Interviewer: What is the target?

Designer: It is ribosomal small subunit pseudouridine synthase A, an enzyme that converts a uridine in ribosomal RNA to pseudouridine. The site spans helices and neighbouring loops, with a mix of aromatic, aliphatic and charged side chains.

Interviewer: The target sequence is: MSKLSLDRILQSQGFGTRKYCRALIEDGDVSIGGEVQDNYKATIETERLVLEVFGEEWVYREHLYIALYKPSDYECSRKPSHHPGVLTLLPEQFTWREVQPVGRLDHDTTGMLLMSDDGPFIHAQSSPKRHVPKVYQATTAEPVTEELVAQLLAGVQLHDEPAPLAAVTCIKRGDNQLEIVLEQGKYHQVKRMLAAAGNHCTALHRSAIGQLELSSLGLQEGEWCYLTPEQLALLTPT

Our starting minibinder, 71 residues long, is: MPRYTVLVRIKDGEVVIILFDQETGELRYRTYPYDEEFIREHRGFVDSYAYMFRWGDSTPLVKYLRENLFR

The predicted pose of the binder on its target:
Amino acid sequence: MSKLSLDRILQSQGFGTRKYCRALIEDGDVSIGGEVQDNYKATIETERLVLEVFGEEWVYREHLYIALYKPSDYECSRKPSHHPGVLTLLPEQFTWREVQPVGRLDHDTTGMLLMSDDGPFIHAQSSPKRHVPKVYQATTAEPVTEELVAQLLAGVQLHDEPAPLAAVTCIKRGDNQLEIVLEQGKYHQVKRMLAAAGNHCTALHRSAIGQLELSSLGLQEGEWCYLTPEQLALLTPT
Amino acid sequence: MPRYTVLVRIKDGEVVIILFDQETGELRYRTYPYDEEFIREHRGFVDSYAYMFRWGDSTPLVKYLRENLFR
Repeated sequence: MSKLSLDRILQSQGFGTRKYCRALIEDGDVSIGGEVQDNYKATIETERLVLEVFGEEWVYREHLYIALYKPSDYECSRKPSHHPGVLTLLPEQFTWREVQPVGRLDHDTTGMLLMSDDGPFIHAQSSPKRHVPKVYQATTAEPVTEELVAQLLAGVQLHDEPAPLAAVTCIKRGDNQLEIVLEQGKYHQVKRMLAAAGNHCTALHRSAIGQLELSSLGLQEGEWCYLTPEQLALLTPT
Repeated sequence: MPRYTVLVRIKDGEVVIILFDQETGELRYRTYPYDEEFIREHRGFVDSYAYMFRWGDSTPLVKYLRENLFR
């Protein structure tokens, strides 16, 4: 359907400036189907396009939708201060494409982090009006009691919030293990809710967003994958 | 605004380094064995590449490359 010049194709995929992409092409560093492409003006069909750049395969994608299994001690900021940024776990091309987190995780929180360069998608997934559930596994300093679970379900007042924040679901999973589902993404929300309820979060892991479970992705900590259309559909509330 | 684009590929016991000058349009390559001798001789490359990998800031690496490997 869409045709672009090869230099614009490389630029759109995050390989660098148009001038740099032209230089790579003219130098013979770009191939399609095993054939070197040395004309940066060549008009190429982008549908199902696969490139080789420096001997590495690269599938053309108009937009990026990825899941990262974020390890602890990484920041979601593009300008990290105390810990490395999550972008350092991703291909360099994603930085050039201005890939951003879809909702943030604290540096010491692990689990599923969505990232994209599609502004409308980022906005929709981050909007509290969409009621996208996020599932967390929390480790608590004090034992999980029925009273704690009841408090989190009833709602907890945080000092800078206009109304109490309530979990959609909250389930004891072990003596010091709690599963909590939220439809908001307030600053440090799980940690602050536990503190206000008289406990303390010692570890936090986001295990799912919507119906998409991190465990279904086959990722280890620090790994990432592209999301399929079927997986993207699981991110919308039913 | 960065004047230089740098790409580093370490694979199969080799390091390939590309330095592109946005202002002049010059694209230069260097390939080295990525072994104990290279690492010892080019501690500045190793440190600045690790810094770039960790923090996403290529400034020290570009400086090292221009002054040493691409002089």

How firm is the evidence?

Designer: The structures and every gain or loss in binding are computed predictions, with no measurement to confirm them. Each step is compared with the working design, meaning the best so far.

Interviewer: What does Y29F do, on the binder's third strand?

Designer: It ranks worse than the start. The substitution removes a hydroxyl and keeps the ring. Neither the start nor this variant can be placed reliably on the target, so contacts offer no explanation.

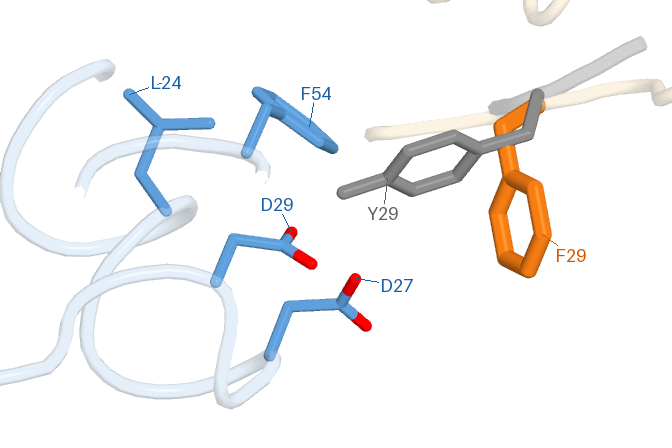
Y29F is shown with target L24, D27, D29 and F54, with the old side chain gray, the new one orange and target residues blue. These views use one predicted model apiece and draw its polar contacts as dashes; some don't hold up in repeat predictions, and the text doesn't count them.

Interviewer: And R9L, on the first strand?

Designer: That also ranks worse. A long, positive side chain becomes a shorter hydrophobic one, but the binder's placement remains uncertain, and so does the cause.

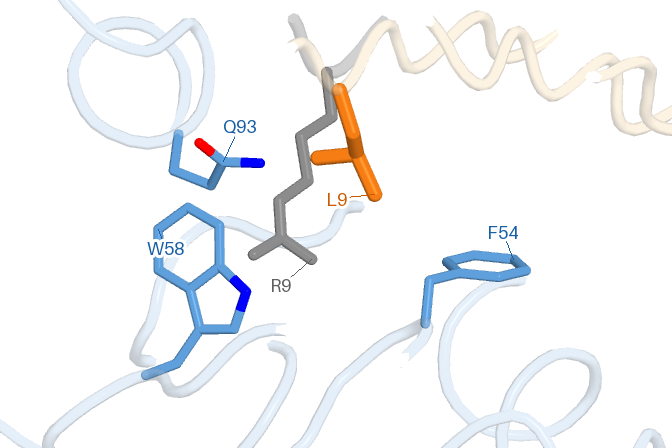
R9L is shown with target F54, W58 and Q93, with the old binder laid onto the new pose.

Interviewer: What about L7I, on the same strand?

Designer: The ranking is worse again. Isoleucine moves the branch closer to the backbone, which strands generally accommodate well. With no dependable model of the complex, I cannot say why it loses here.

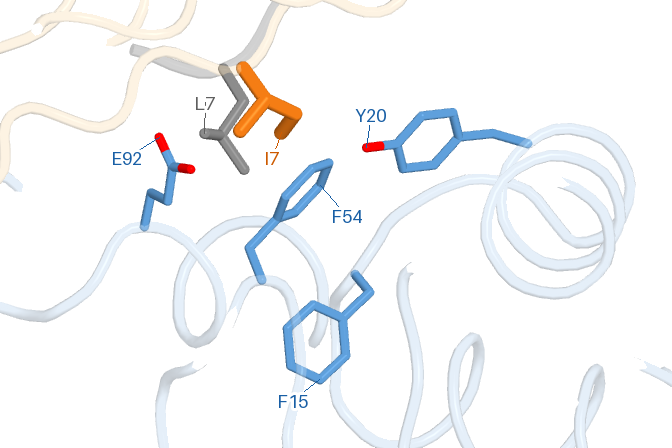
L7I appears with target F15, Y20, F54 and E92.

Interviewer: How does F20W fare, on the second strand?

Designer: It ranks worse, so the start remains the working design. The aromatic side chain grows, but neither version settles into a position from which I can read contacts.

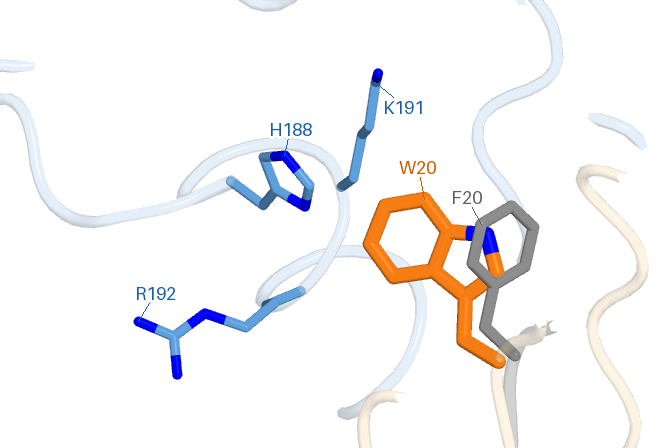
F20W appears with target H188, K191 and R192, with the old binder laid onto the new pose.

Interviewer: Back at binder position 29, what happens with Y29R?

Designer: It ranks far better and becomes the working design. The binder now has a well-defined placement, in which R29 forms salt bridges with target D27 and D29. Arginine's broad, positive tip suits neighbouring carboxylates. I infer that this pairing anchors the binder in a way that neutral tyrosine and phenylalanine cannot.

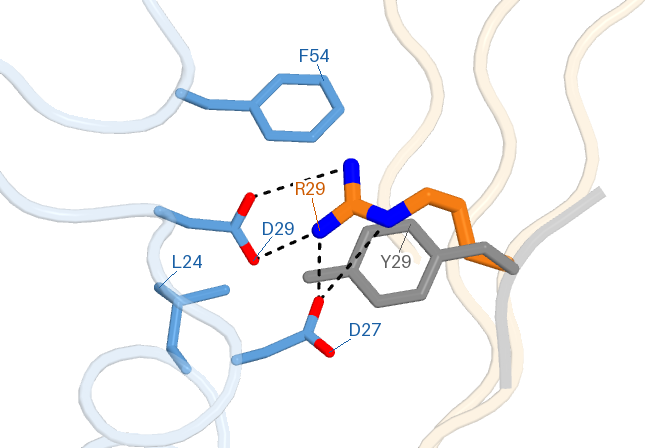
Y29R is drawn with target L24, D27, D29 and F54.

Interviewer: From there, what does R29V do?

Designer: The variant ranks far worse. Valine cannot make the salt bridges to target D27 and D29, and the placement becomes uncertain again. Since valine is comfortable in strands, the likely problem is lost charge and reach. R29 stays.

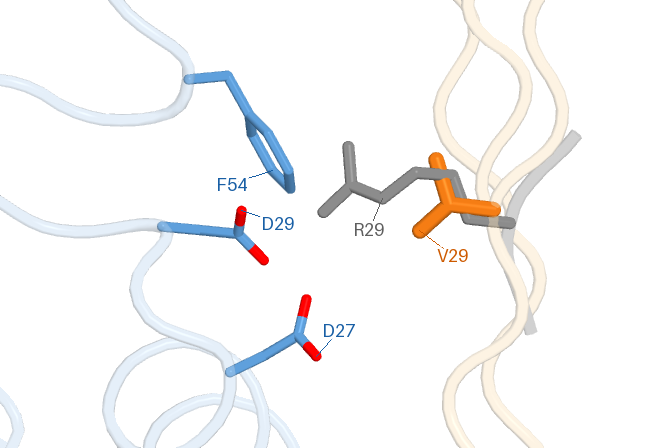
R29V is drawn with target D27, D29 and F54.

Interviewer: What about R54M/W55L, in the binder's second helix?

Designer: The pair ranks worse and is dropped. Binder R54 rests against target P84, while W55 lies along the target loop from P80 to P84. Neither replacement keeps a lasting contact. Elsewhere, binder R9 loses its salt bridge to target E56, and binder L27 trades target L24 for D27. Letting go of the loop plausibly hurts, but this step cannot divide the blame between the substitutions.

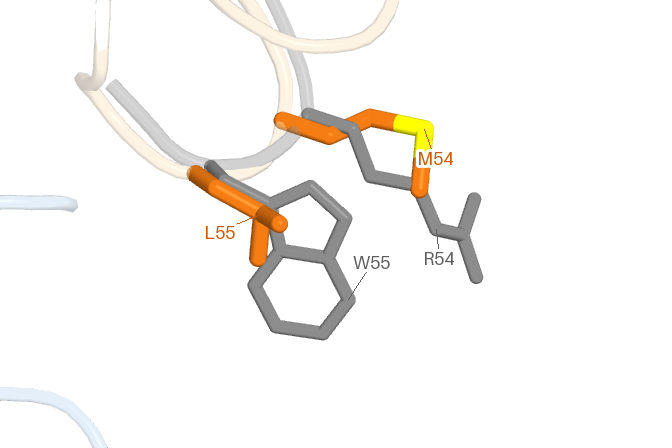
R54M/W55L is shown with the old binder laid onto the new pose and no target residue close enough to draw.

Interviewer: How does F20D compare?

Designer: It ranks far worse. In the working design, binder F20 sits against K19, Y20 and A23 on a target helix. With aspartate, the complex is no longer reliably defined. A short, charged group probably makes a poor cover for that surface, even with a lysine nearby.

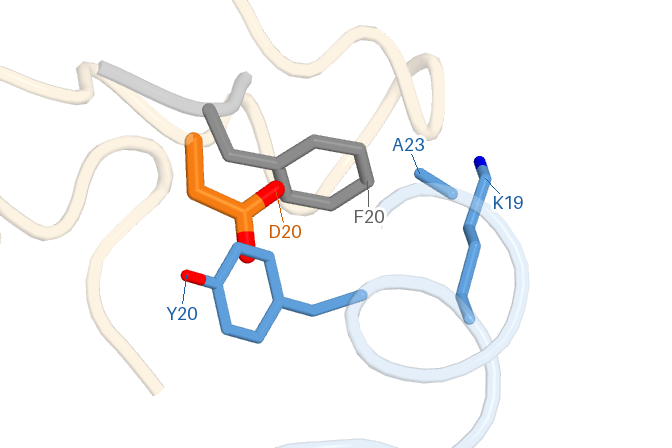
F20D appears with target K19, Y20 and A23, with the variant laid onto the earlier design's pose.

Interviewer: And F20I?

Designer: This too ranks far worse, and F20 stays. The packing against target K19, Y20 and A23 again gives way to an uncertain placement. Hydrophobicity alone seems insufficient, so the ring's reach and flat face may matter. The earlier tryptophan result, though from the starting design, suggests that not just any ring will do.

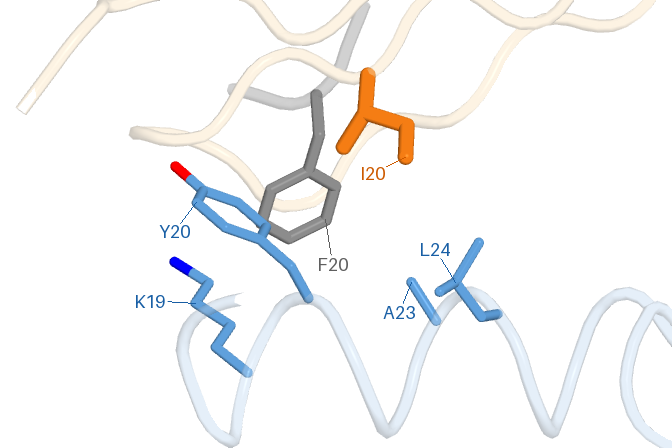
F20I appears with target K19, Y20, A23 and L24.

Interviewer: What does R54V do on its own?

Designer: It gives a far worse ranking. The contact with target P84 disappears and the binder shifts. Binder V16 leaves target F54, binder L27 leaves target L24, and binder W55 leaves target P80. These scattered losses suggest that position 54 helps set how the whole binder sits.

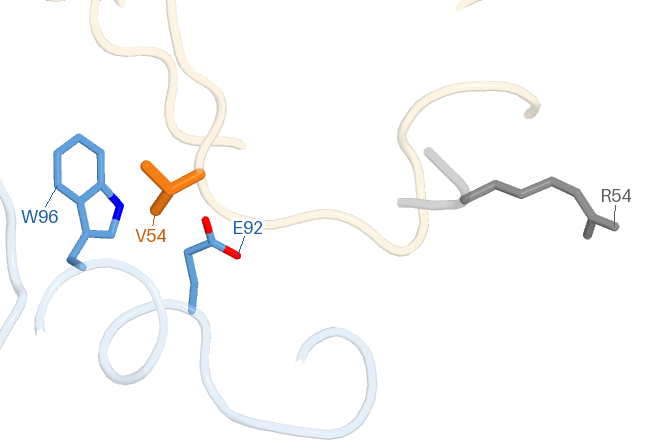
R54V is shown with target E92 and W96, with the old binder laid onto the new pose.

Interviewer: And R54F?

Designer: It ranks far worse as well, so R54 is kept. Phenylalanine gives up target P84 and only grazes E92. New contacts appear: binder R9 packs against target E56, binder F53 makes a backbone hydrogen bond to target E92, and binder W55 meets target W96. However, W55 loses target P80 and S81, and binder V16 loses target F54. Bulk apparently cannot replace arginine. The contacts do not explain why R54M/W55L suffers less than either single substitution here.

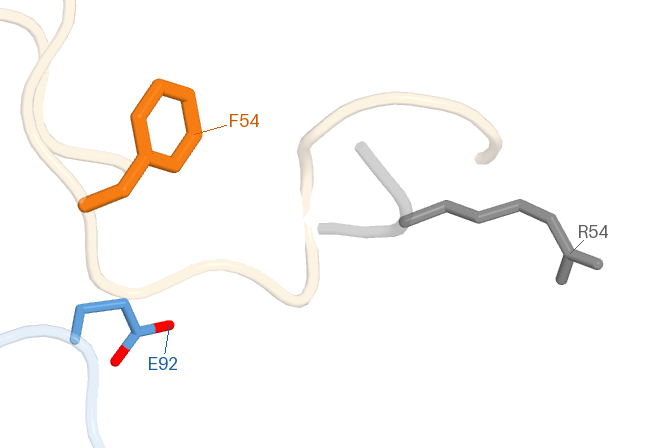
R54F is shown with target E92, with the old binder laid onto the new pose.

Interviewer: What comes of I18V/L27S, on the second and third strands?

Designer: Together they rank far worse and are set aside. Binder I18 ordinarily touches target F54, and binder L27 covers target A23 and L24, but the variant has no trustworthy placement. Both substitutions remove hydrophobic surface, which probably loosens the packing, though either could account for most of the loss.

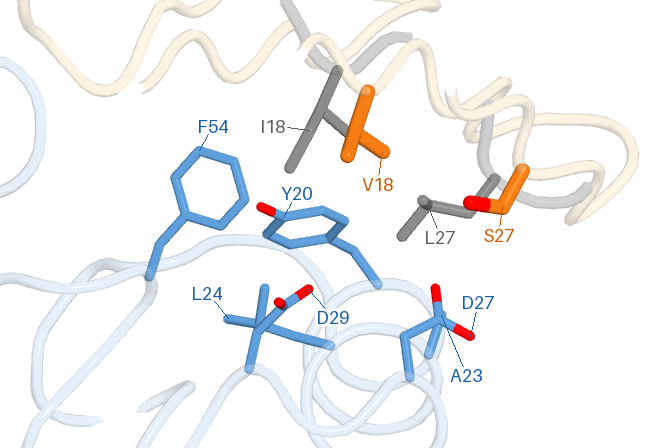
I18V/L27S is drawn with target Y20, A23, L24, D27, D29 and F54.

Interviewer: What happens with L7R?

Designer: It ranks far better and joins R29 in the working design. Leucine leans on target F54. Arginine keeps that contact while adding a salt bridge to target E92 and a hydrogen bond to the backbone of target F15. Its hydrocarbon stem can pack while its tip reaches polar partners unavailable to leucine or isoleucine, which likely explains the gain.

Other contacts adjust. Binder R9 exchanges its salt bridge with target E56 for a hydrogen bond to the backbone of target F54, binder L27 gains target D27, and binder W55 loses target P80 and S81.

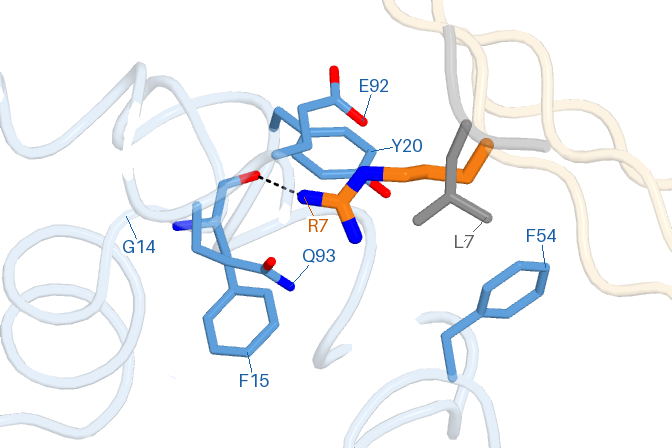
L7R is drawn with target G14, F15, Y20, F54, E92 and Q93.

Interviewer: What about M1N, at the binder's amino terminus?

Designer: The ranking is essentially unchanged, and M1 stays. Methionine touches target T17, whereas asparagine finds no consistent partner. That terminal contact seems to add little to predicted binding.

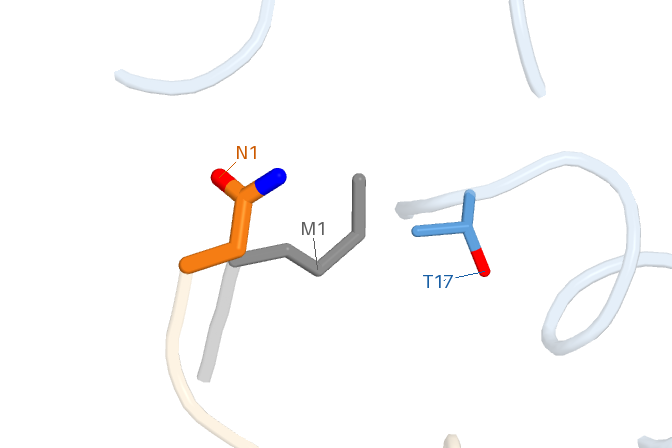
M1N appears with target T17.

Interviewer: How does I18L/F53L fare?

Designer: It ranks better, and both substitutions enter the working design. On the second strand, L18 lies against target F54 just as isoleucine does. In the second helix, position 53 only brushes target T88 with either side chain. A subtler fit is possible, but the contacts neither explain the gain nor show which substitution supplies it.

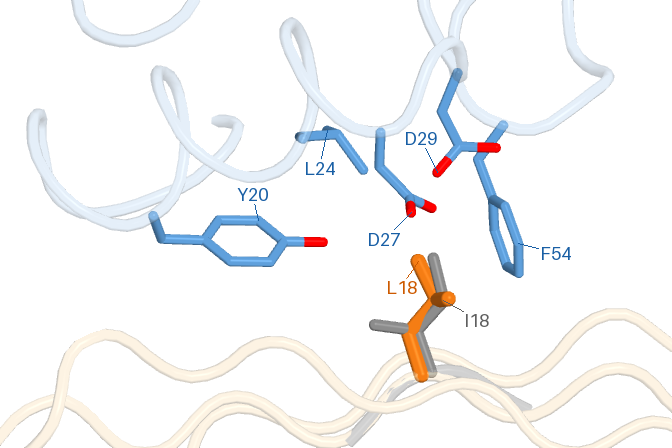
I18L appears with target Y20, L24, D27, D29 and F54.

Interviewer: And R7F/Q22L?

Designer: That combination ranks far worse and is not kept. In the current working design, R7 lies against target Y20 and F54 and pairs with E92. Phenylalanine retains only F54. Binder Q22, in a loop, hydrogen bonds to target T17. Leucine loses that bond, although it packs against target T17 and K19 and preserves the backbone hydrogen bond to K19. Losing polar partners is a plausible cause, but the two effects cannot be separated.

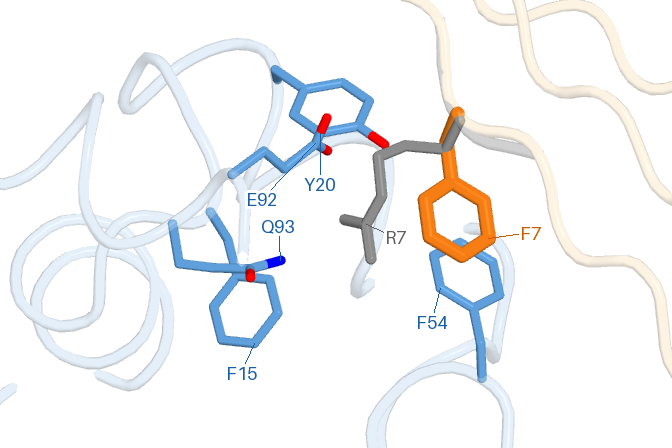
R7F is shown with target F15, Y20, F54, E92 and Q93.

Interviewer: What does F20I/W55I do?

Designer: It ranks far worse, leaving the working design unchanged. Binder F20 covers target K19, Y20 and A23, and binder W55 covers target H82, H83 and P84. Without those rings, the binder cannot be placed with confidence. F20I alone is already very costly in an earlier design, so this says little about W55I itself.

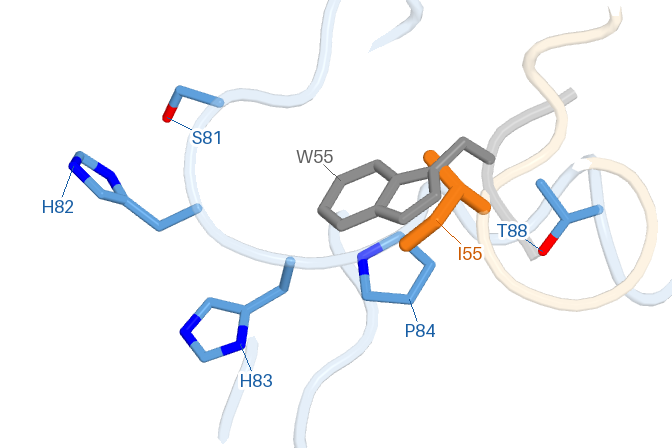
W55I is shown with target S81, H82, H83, P84 and T88.

Interviewer: Which design is best overall?

Designer: The one carrying L7R/I18L/Y29R/F53L. It ranks far better than the start and has a confidently predicted interface. Its sequence is: MPRYTVRVRIKDGEVVILLFDQETGELRRRTYPYDEEFIREHRGFVDSYAYMLRWGDSTPLVKYLRENLFR

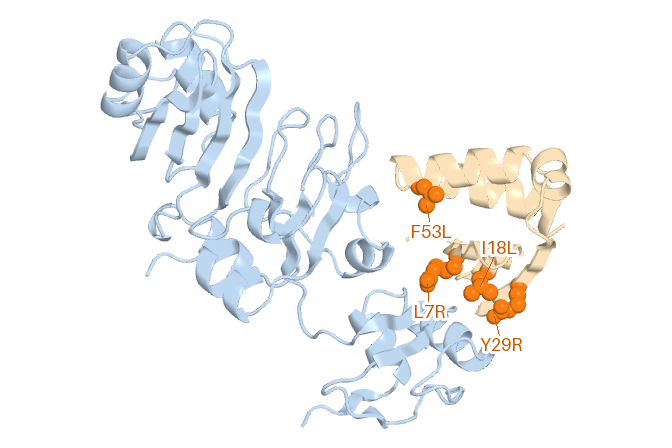
The whole final complex shows the target in pale blue and the binder in pale orange, with the L7R/I18L/Y29R/F53L side chains as orange spheres.

Interviewer: So what does this target want from a binder?

Designer: The predictions favor hydrophobic packing flanked by well-placed positive charges. The clearest evidence supports arginine at binder position 29, facing target D27 and D29, and at position 7, reaching past target Y20 and F54 to E92.

For packing, they favor phenylalanine at binder position 20 against target K19, Y20 and A23. Binder R9, V16 and L18 gather around target F54, while binder L27 meets target A23 and D27. Arginine is preferred at binder position 54, beside target P84. Binder W55 lies along that same loop, and binder Q22 hydrogen bonds to target T17. Support for L18, Q22, L27, L53 and W55 comes only from paired substitutions, and V16 is never varied.

The predictions argue against uncharged replacements for those arginines, swapping F20 for an acidic or branched side chain, and trimming positions 18 and 27 together. They favor keeping the nonpolar surfaces covered while giving the target's nearby carboxylates a long, positive partner.